Designing an antibody against ThiS

A lone aromatic side chain, a phenylalanine, sits among the small, polar and basic residues of a strand-rich patch on ThiS, a thiamine biosynthesis protein from Verrucomicrobiota. An antibody Fv is modelled against this patch. All structures and binding effects here come from computation, not experiment.

Target: MAAKVIVFMNGKARQVNSDRTVMEIVGEMKLEPSSVLVERNGEALLRQEWGEKKVEHGDRLEFVKVVAGG

Starting antibody: VH: QVQLVESGGGLIQPGGSLRLSCAVSGFTVSANAMTWVRQAPGKGLEWVSVIRDDGDTDYADSVVGRFTISRDNSKNTLYLQMNSLRAEDTAVYYCASLVEFDSGNSYFVYWGQGTLVTVSS VL: DIQMTQSPSTLSASVGDRVTITCRASQSISKVLAWYQQKPGKAPKLLIYDASSLLSGVPSRFSGSGSGTEFTLTISSLQPDDFATYYCQQRYSSSPFTFGQGTKVDIK

The predicted pose of the binder on its target:
Amino acid sequence: MAAKVIVFMNGKARQVNSDRTVMEIVGEMKLEPSSVLVERNGEALLRQEWGEKKVEHGDRLEFVKVVAGG
Amino acid sequence: QVQLVESGGGLIQPGGSLRLSCAVSGFTVSANAMTWVRQAPGKGLEWVSVIRDDGDTDYADSVVGRFTISRDNSKNTLYLQMNSLRAEDTAVYYCASLVEFDSGNSYFVYWGQGTLVTVSS
Amino acid sequence: DIQMTQSPSTLSASVGDRVTITCRASQSISKVLAWYQQKPGKAPKLLIYDASSLLSGVPSRFSGSGSGTEFTLTISSLQPDDFATYYCQQRYSSSPFTFGQGTKVDIK
Repeated sequence: MAAKVIVFMNGKARQVNSDRTVMEIVGEMKLEPSSVLVERNGEALLRQEWGEKKVEHGDRLEFVKVVAGG
Repeated sequence: QVQLVESGGGLIQPGGSLRLSCAVSGFTVSANAMTWVRQAPGKGLEWVSVIRDDGDTDYADSVVGRFTISRDNSKNTLYLQMNSLRAEDTAVYYCASLVEFDSGNSYFVYWGQGTLVTVSS
Repeated sequence: DIQMTQSPSTLSASVGDRVTITCRASQSISKVLAWYQQKPGKAPKLLIYDASSLLSGVPSRFSGSGSGTEFTLTISSLQPDDFATYYCQQRYSSSPFTFGQGTKVDIK
């Protein structure tokens, strides 16, 4: 059984399973993967890492929409 | 590291007013439902008020019309304005945050240390 | 409003004892019930949510059960760290968020 952990998504606290990947969280938030950047605990998380990176208790995830032409 | 720190408690006469603050670090006040819970000396816990992430507020019957919950998102701080204070309002006041669980239910996970309000002549 | 009644109000127990605390709701709250632990001078701490699920980091000697109107918190083998006051809380209604009156677990 995956442990239950609390993570912060753009500052909102949520309880989730620790087997959840960043890619799965992006999907649950209904965000287009190509249109967002992710910081984990203050560090940019490369898009190719999202499918493998599992959340940990206390993780701070910031999802920032990419502004085209910027 | 989540931290909630209440302040503003003290001794006040009946009929007076007091404003409590809850400074929050480690998460965003405006993104989460925030609550006040009080505990009279030697007594149990009593929910006082909630402000939800959409700004909707609600109050216990014992305080409605006298207390106002609010927040300042730029300071990441929750407030409780207490007016027309009575002896029965004497309590330790805690701020607490709700966390939504996968079941869809929410529970009080993060609590401050509490601040004492004493209403006495 | 949904009333929550705990029993007993106090109990005395020794290290190693099995402790059971009961919480009764005035109407069905399904499984939307939490248990909190509070030590003197400290804020409450969530132990159990959804009646029977342990929060991460809570010792496995704690367990919860029940649904509807009858709920129990059990400590299988009481430890020194477990002497505290325990509160149940219903979260079924959107407000008020009613607590039980508390159960103090004292050293015998």

Numbering runs sequentially along each chain. Each mutant is compared with the parent, the best design so far, which stays in place unless a replacement is named.

1. Problem: What comes of heavy-chain F27Y/D102H with light-chain Y49S? Solution: The mutant is computed to be neutral. Y27 still rests on target F8, and H102 keeps a hydrogen bond from its backbone to target Q15, which needs no particular side chain. S49 gives up only a glancing contact with target K4 and Q15.

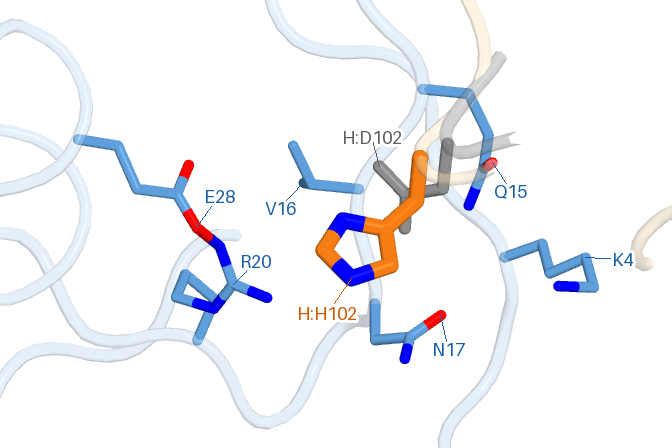
Heavy-chain D102H near target Q15, V16 and N17, with the old side chain gray, the new one orange and target residues blue. These views use one predicted model apiece and draw its polar contacts as dashes; some don't hold up in repeat predictions, and the text doesn't count them.

2. Problem: How does heavy-chain N32K fare in CDR-H1? Solution: It is computed to be unfavorable. N32 hydrogen-bonds to the backbone of target G11 and A13 and lies against K12, whereas the mutant cannot be placed reliably. A long, positive side chain probably suits neither those bonds nor the neighboring target lysine.

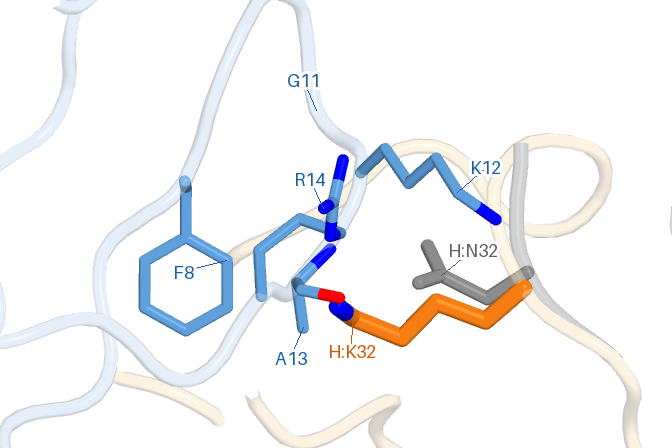
Heavy-chain N32K laid onto the parent's pose, near target G11, K12 and A13.

3. Problem: What about heavy-chain A31P/N32E/V99I? Solution: The combination is computed to be unfavorable, and its binding geometry is uncertain. In the parent, A31 and N32 hold target G11 to A13, while V99 fits against I6, A13 and R14. Proline restricts the backbone, glutamate lacks an amide donor and isoleucine adds bulk, so any could be responsible.

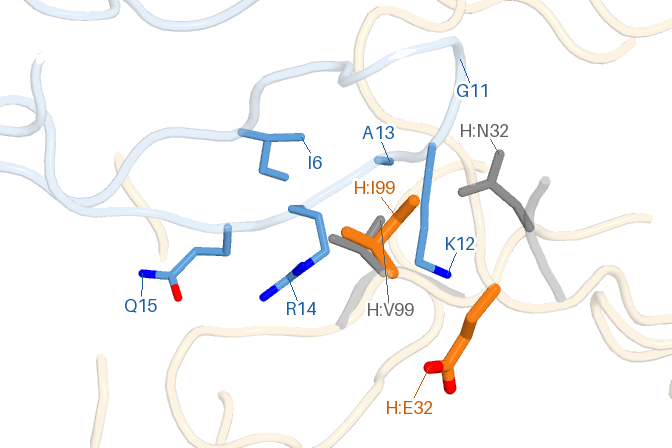
Heavy-chain N32E/V99I laid onto the parent's pose, near target I6 and G11 to Q15.

4. Problem: What does heavy-chain N32Q do? Solution: The computed effect is neutral. Q32 keeps the hydrogen bond to the target A13 backbone but loses the one to G11, while light-chain Y49, L55 and S56 gain contacts at target K4 and I6. An uncharged amide of either length seems acceptable here.

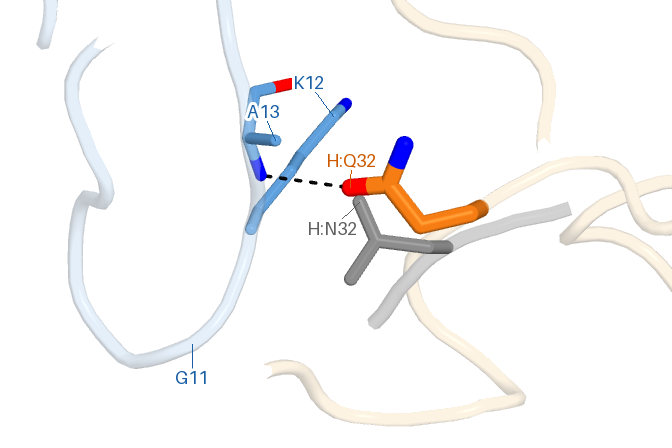
Heavy-chain N32Q beside target G11, K12 and A13.

5. Problem: What follows from heavy-chain F27Y with light-chain Y49F/S56T? Solution: This mutant is computed to be strongly favorable and becomes the parent. Y27 stays on target F8, and framework F49 now lies against target K4 and Q15. In CDR-L2, T56 forms a backbone hydrogen bond with K4 and nestles against K4, V5 and H57, where serine only brushed K4. Heavy-chain D102 also gains a salt bridge to target R14. Closer light-chain packing is a plausible cause, though no change is isolated.

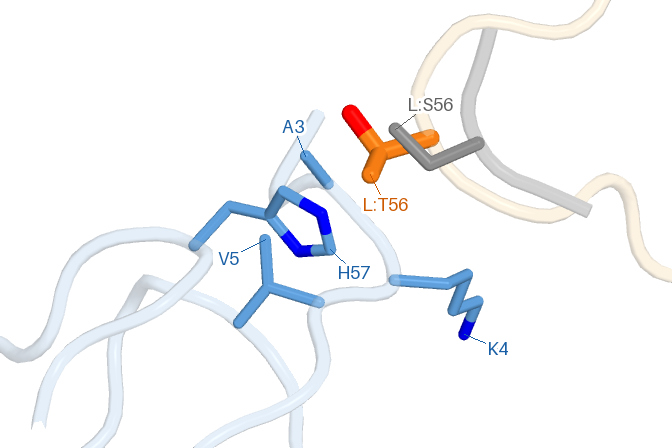
Light-chain S56T among target A3, K4, V5 and H57.

6. Problem: How does heavy-chain T28G/Y110G with light-chain L54R compare? Solution: It is computed to be strongly unfavorable. No dependable complex emerges. The glycines remove side chains that met target G11, I6 and F8, and R54 puts positive charge near target K4. Losing the aromatic cover over I6 and F8 may matter, but the effects cannot be separated.

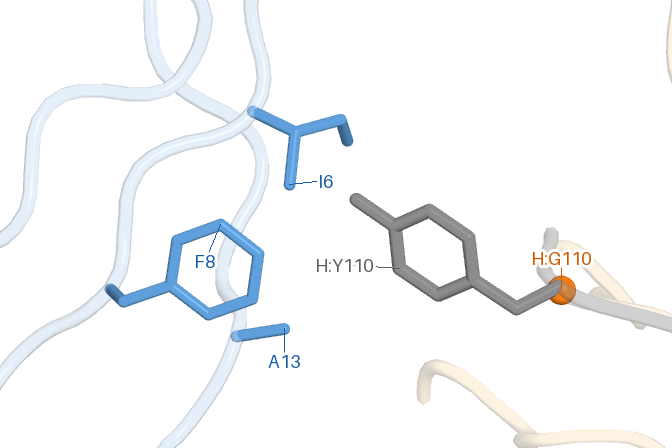
Heavy-chain Y110G laid onto the parent's pose, near target I6, F8 and A13.

7. Problem: What happens with heavy-chain T28V/D102Q and light-chain F49I? Solution: The computed result is unfavorable. V28 still touches target G11 but loses its backbone bond. Q102 trades salt bridges with target R14 and R20 for hydrogen bonds to N17, and I49 leaves K4 and Q15. The lost charge pairing or ring contact may outweigh the new bonds.

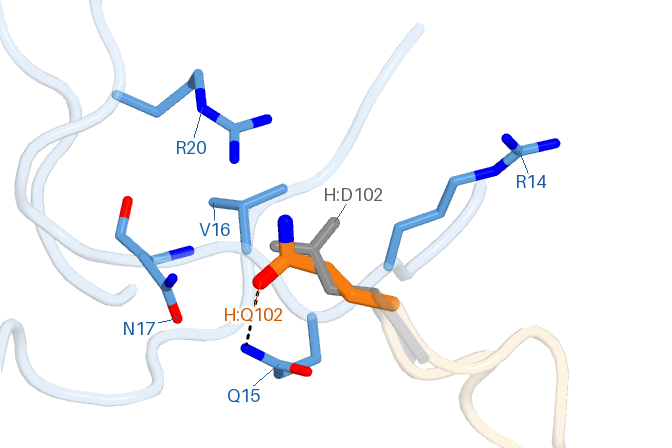
Heavy-chain D102Q near target R14, Q15, N17 and R20.

8. Problem: Where does light-chain F49Y/L55Q/T56S lead? Solution: These changes are computed to be unfavorable. Y49 and S56, the starting residues, again only graze the target. Q55 exchanges leucine's contact with target I6 for a hydrogen bond to Q15. This edge of the site appears to prefer nonpolar packing over extra polar groups.

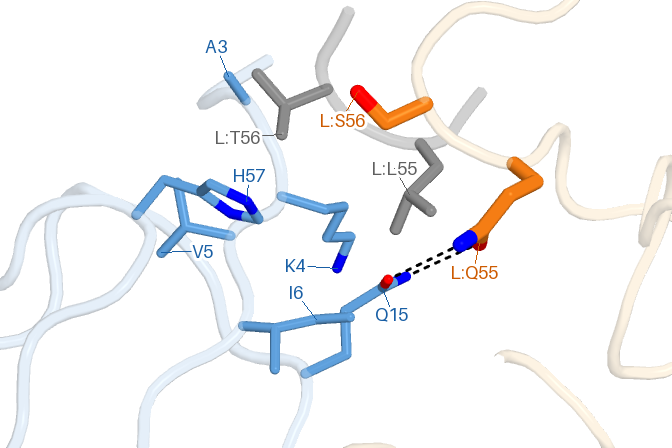
Light-chain L55Q/T56S near target K4, V5, I6, Q15 and H57.

9. Problem: What is the effect of heavy-chain T28D/F101L/Y110W? Solution: A strongly unfavorable effect is computed. The parent sets these side chains against target G11, Q15 and the I6/F8 pair, respectively. The mutant's placement is too uncertain to show whether the added charge, the lost ring or the larger ring is at fault.

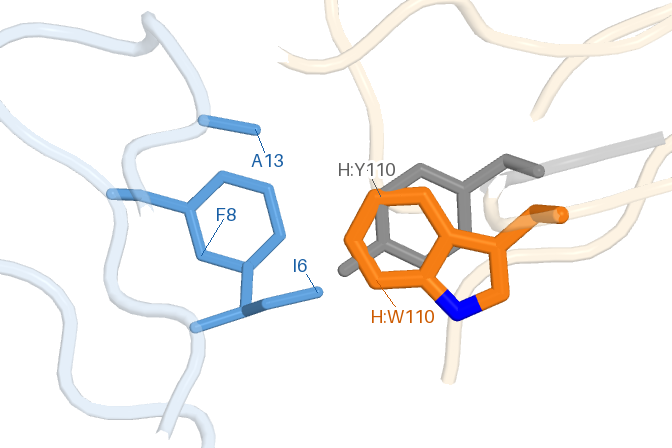
Heavy-chain Y110W with target I6, F8 and A13.

10. Problem: What results from heavy-chain G26D/E100D/D102G? Solution: Together they are computed to be neutral. D26 and D100 preserve backbone hydrogen bonds to target R60 and Q15, respectively. G102 loses all steady contact, including both salt bridges, so either those are dispensable or another change compensates.

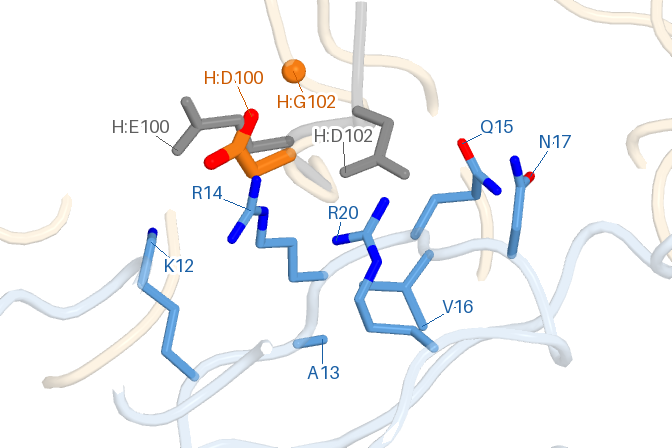
Heavy-chain E100D/D102G near target R14, Q15 and R20.

11. Problem: How does heavy-chain Y27D/T28H/Y110K perform? Solution: It is computed to be strongly unfavorable, with no trustworthy binding arrangement. Both tyrosines that met target F8 become charged, and a bulkier histidine replaces the threonine at target G11. Charges probably make poor partners for this nonpolar patch, although H28 may contribute.

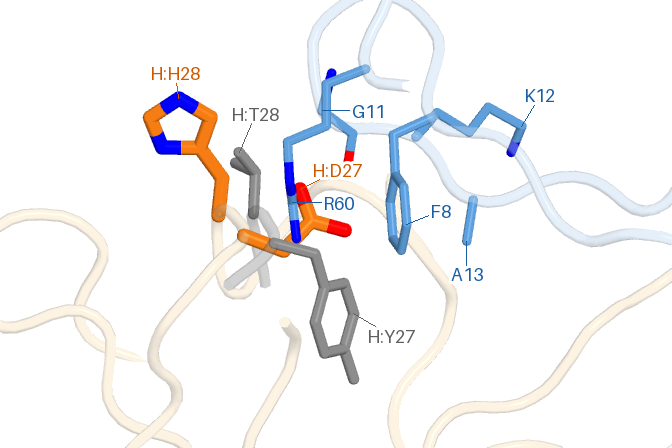
Heavy-chain Y27D/T28H laid onto the parent's pose, near target F8, G11 and R60.

12. Problem: And heavy-chain F101Q, in CDR-H3? Solution: This change is computed to be unfavorable. Q101 keeps contact with target Q15 and adds a hydrogen bond, but heavy-chain D102 loses a bond to Q15 and Y27 leaves target F8. The broad ring may seat the loop better than a flexible amide does.

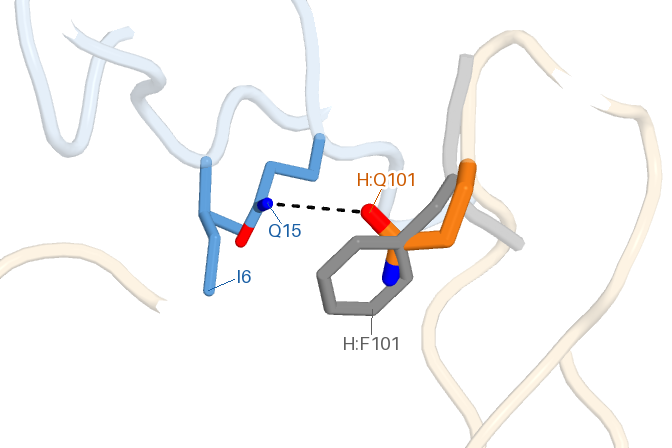
Heavy-chain F101Q beside target I6 and Q15.

13. Problem: What does heavy-chain G26D do alone? Solution: It is computed to be favorable and becomes the parent. The backbone bond to target R60 persists, and heavy-chain Y27 gains contact with target A13, while T28 loses its bond to G11. No salt bridge appears, though longer-range attraction to R60 may help. In mutant 10, E100D/D102G apparently offsets this benefit.

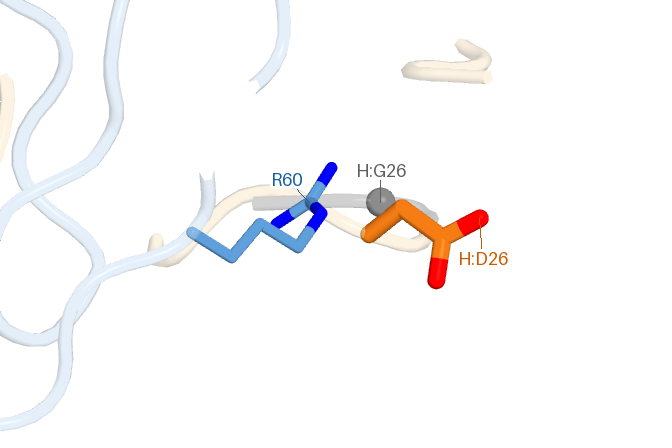
Heavy-chain G26D next to target R60.

14. Problem: What do heavy-chain R52Y/S106K and light-chain L54Y bring? Solution: The set is computed to be favorable and is carried forward. Neither heavy-chain position holds a steady contact before or after, and Y54, like leucine, only skims target K4. Light-chain S53 and L55 gain contact with K4 as T56 loses it. The contacts do not clearly explain the improvement.

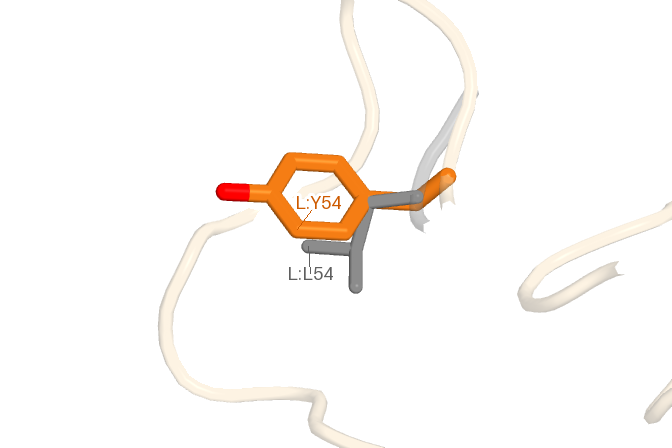
Light-chain L54Y, with no target residue close enough to be drawn.

15. Problem: How does heavy-chain Y110W fare by itself? Solution: It is computed to be neutral. Tryptophan covers target I6, F8 and A13, where this parent's tyrosine only grazes I6 and F8, yet the added contact brings no predicted gain. Its tolerance points toward T28D or F101L in mutant 9, although the parent differs.

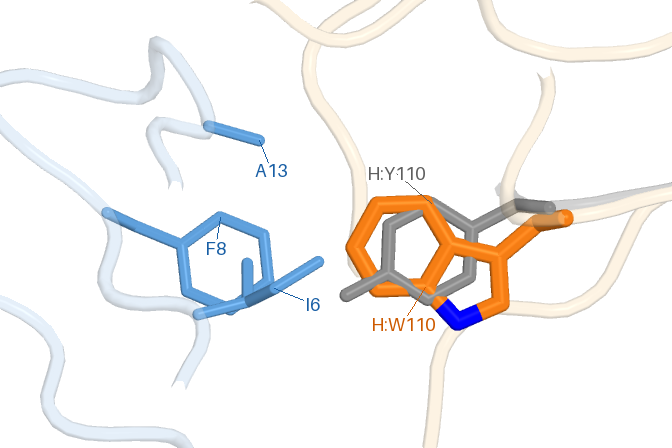
Heavy-chain Y110W against target I6, F8 and A13.

Mutant 14 is the best design, computed to be far more favorable than the start, with a confidently modelled interface. It carries heavy-chain G26D/F27Y/R52Y/S106K and light-chain Y49F/L54Y/S56T.

Final antibody: VH: QVQLVESGGGLIQPGGSLRLSCAVSDYTVSANAMTWVRQAPGKGLEWVSVIYDDGDTDYADSVVGRFTISRDNSKNTLYLQMNSLRAEDTAVYYCASLVEFDSGNKYFVYWGQGTLVTVSS VL: DIQMTQSPSTLSASVGDRVTITCRASQSISKVLAWYQQKPGKAPKLLIFDASSYLTGVPSRFSGSGSGTEFTLTISSLQPDDFATYYCQQRYSSSPFTFGQGTKVDIK

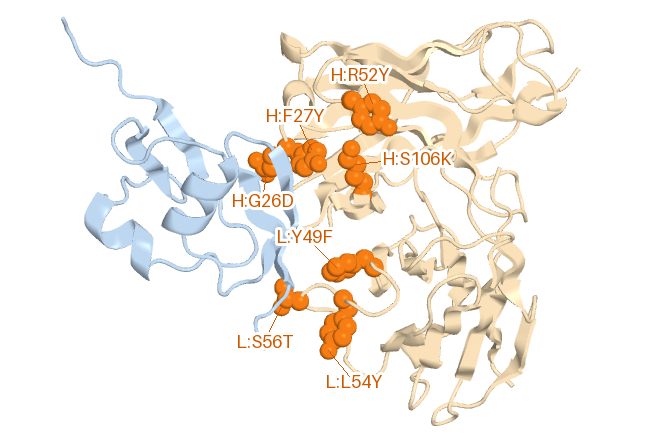
The final complex, with the target pale blue, the antibody pale orange and side chains that differ from the start as orange spheres.

The predictions favor aromatic side chains at heavy-chain 27 and 110, by target F8, and phenylalanine at heavy-chain 101, against target Q15. Heavy-chain 32 suits an uncharged amide that bonds to the target backbone, and heavy-chain 26 suits aspartate near target R60. Heavy-chain D53 and D102 pair with the target's K12 and R14/R20, though their individual worth is untested. Along target K4 to I6, the favored light-chain group is F49, L55 and T56.

The predictions disfavor lysine at heavy-chain 32 and glutamine at heavy-chain 101. On the evidence of combined changes only, they also argue against glycine or charges facing target F8, and against trading light-chain packing for polar contacts.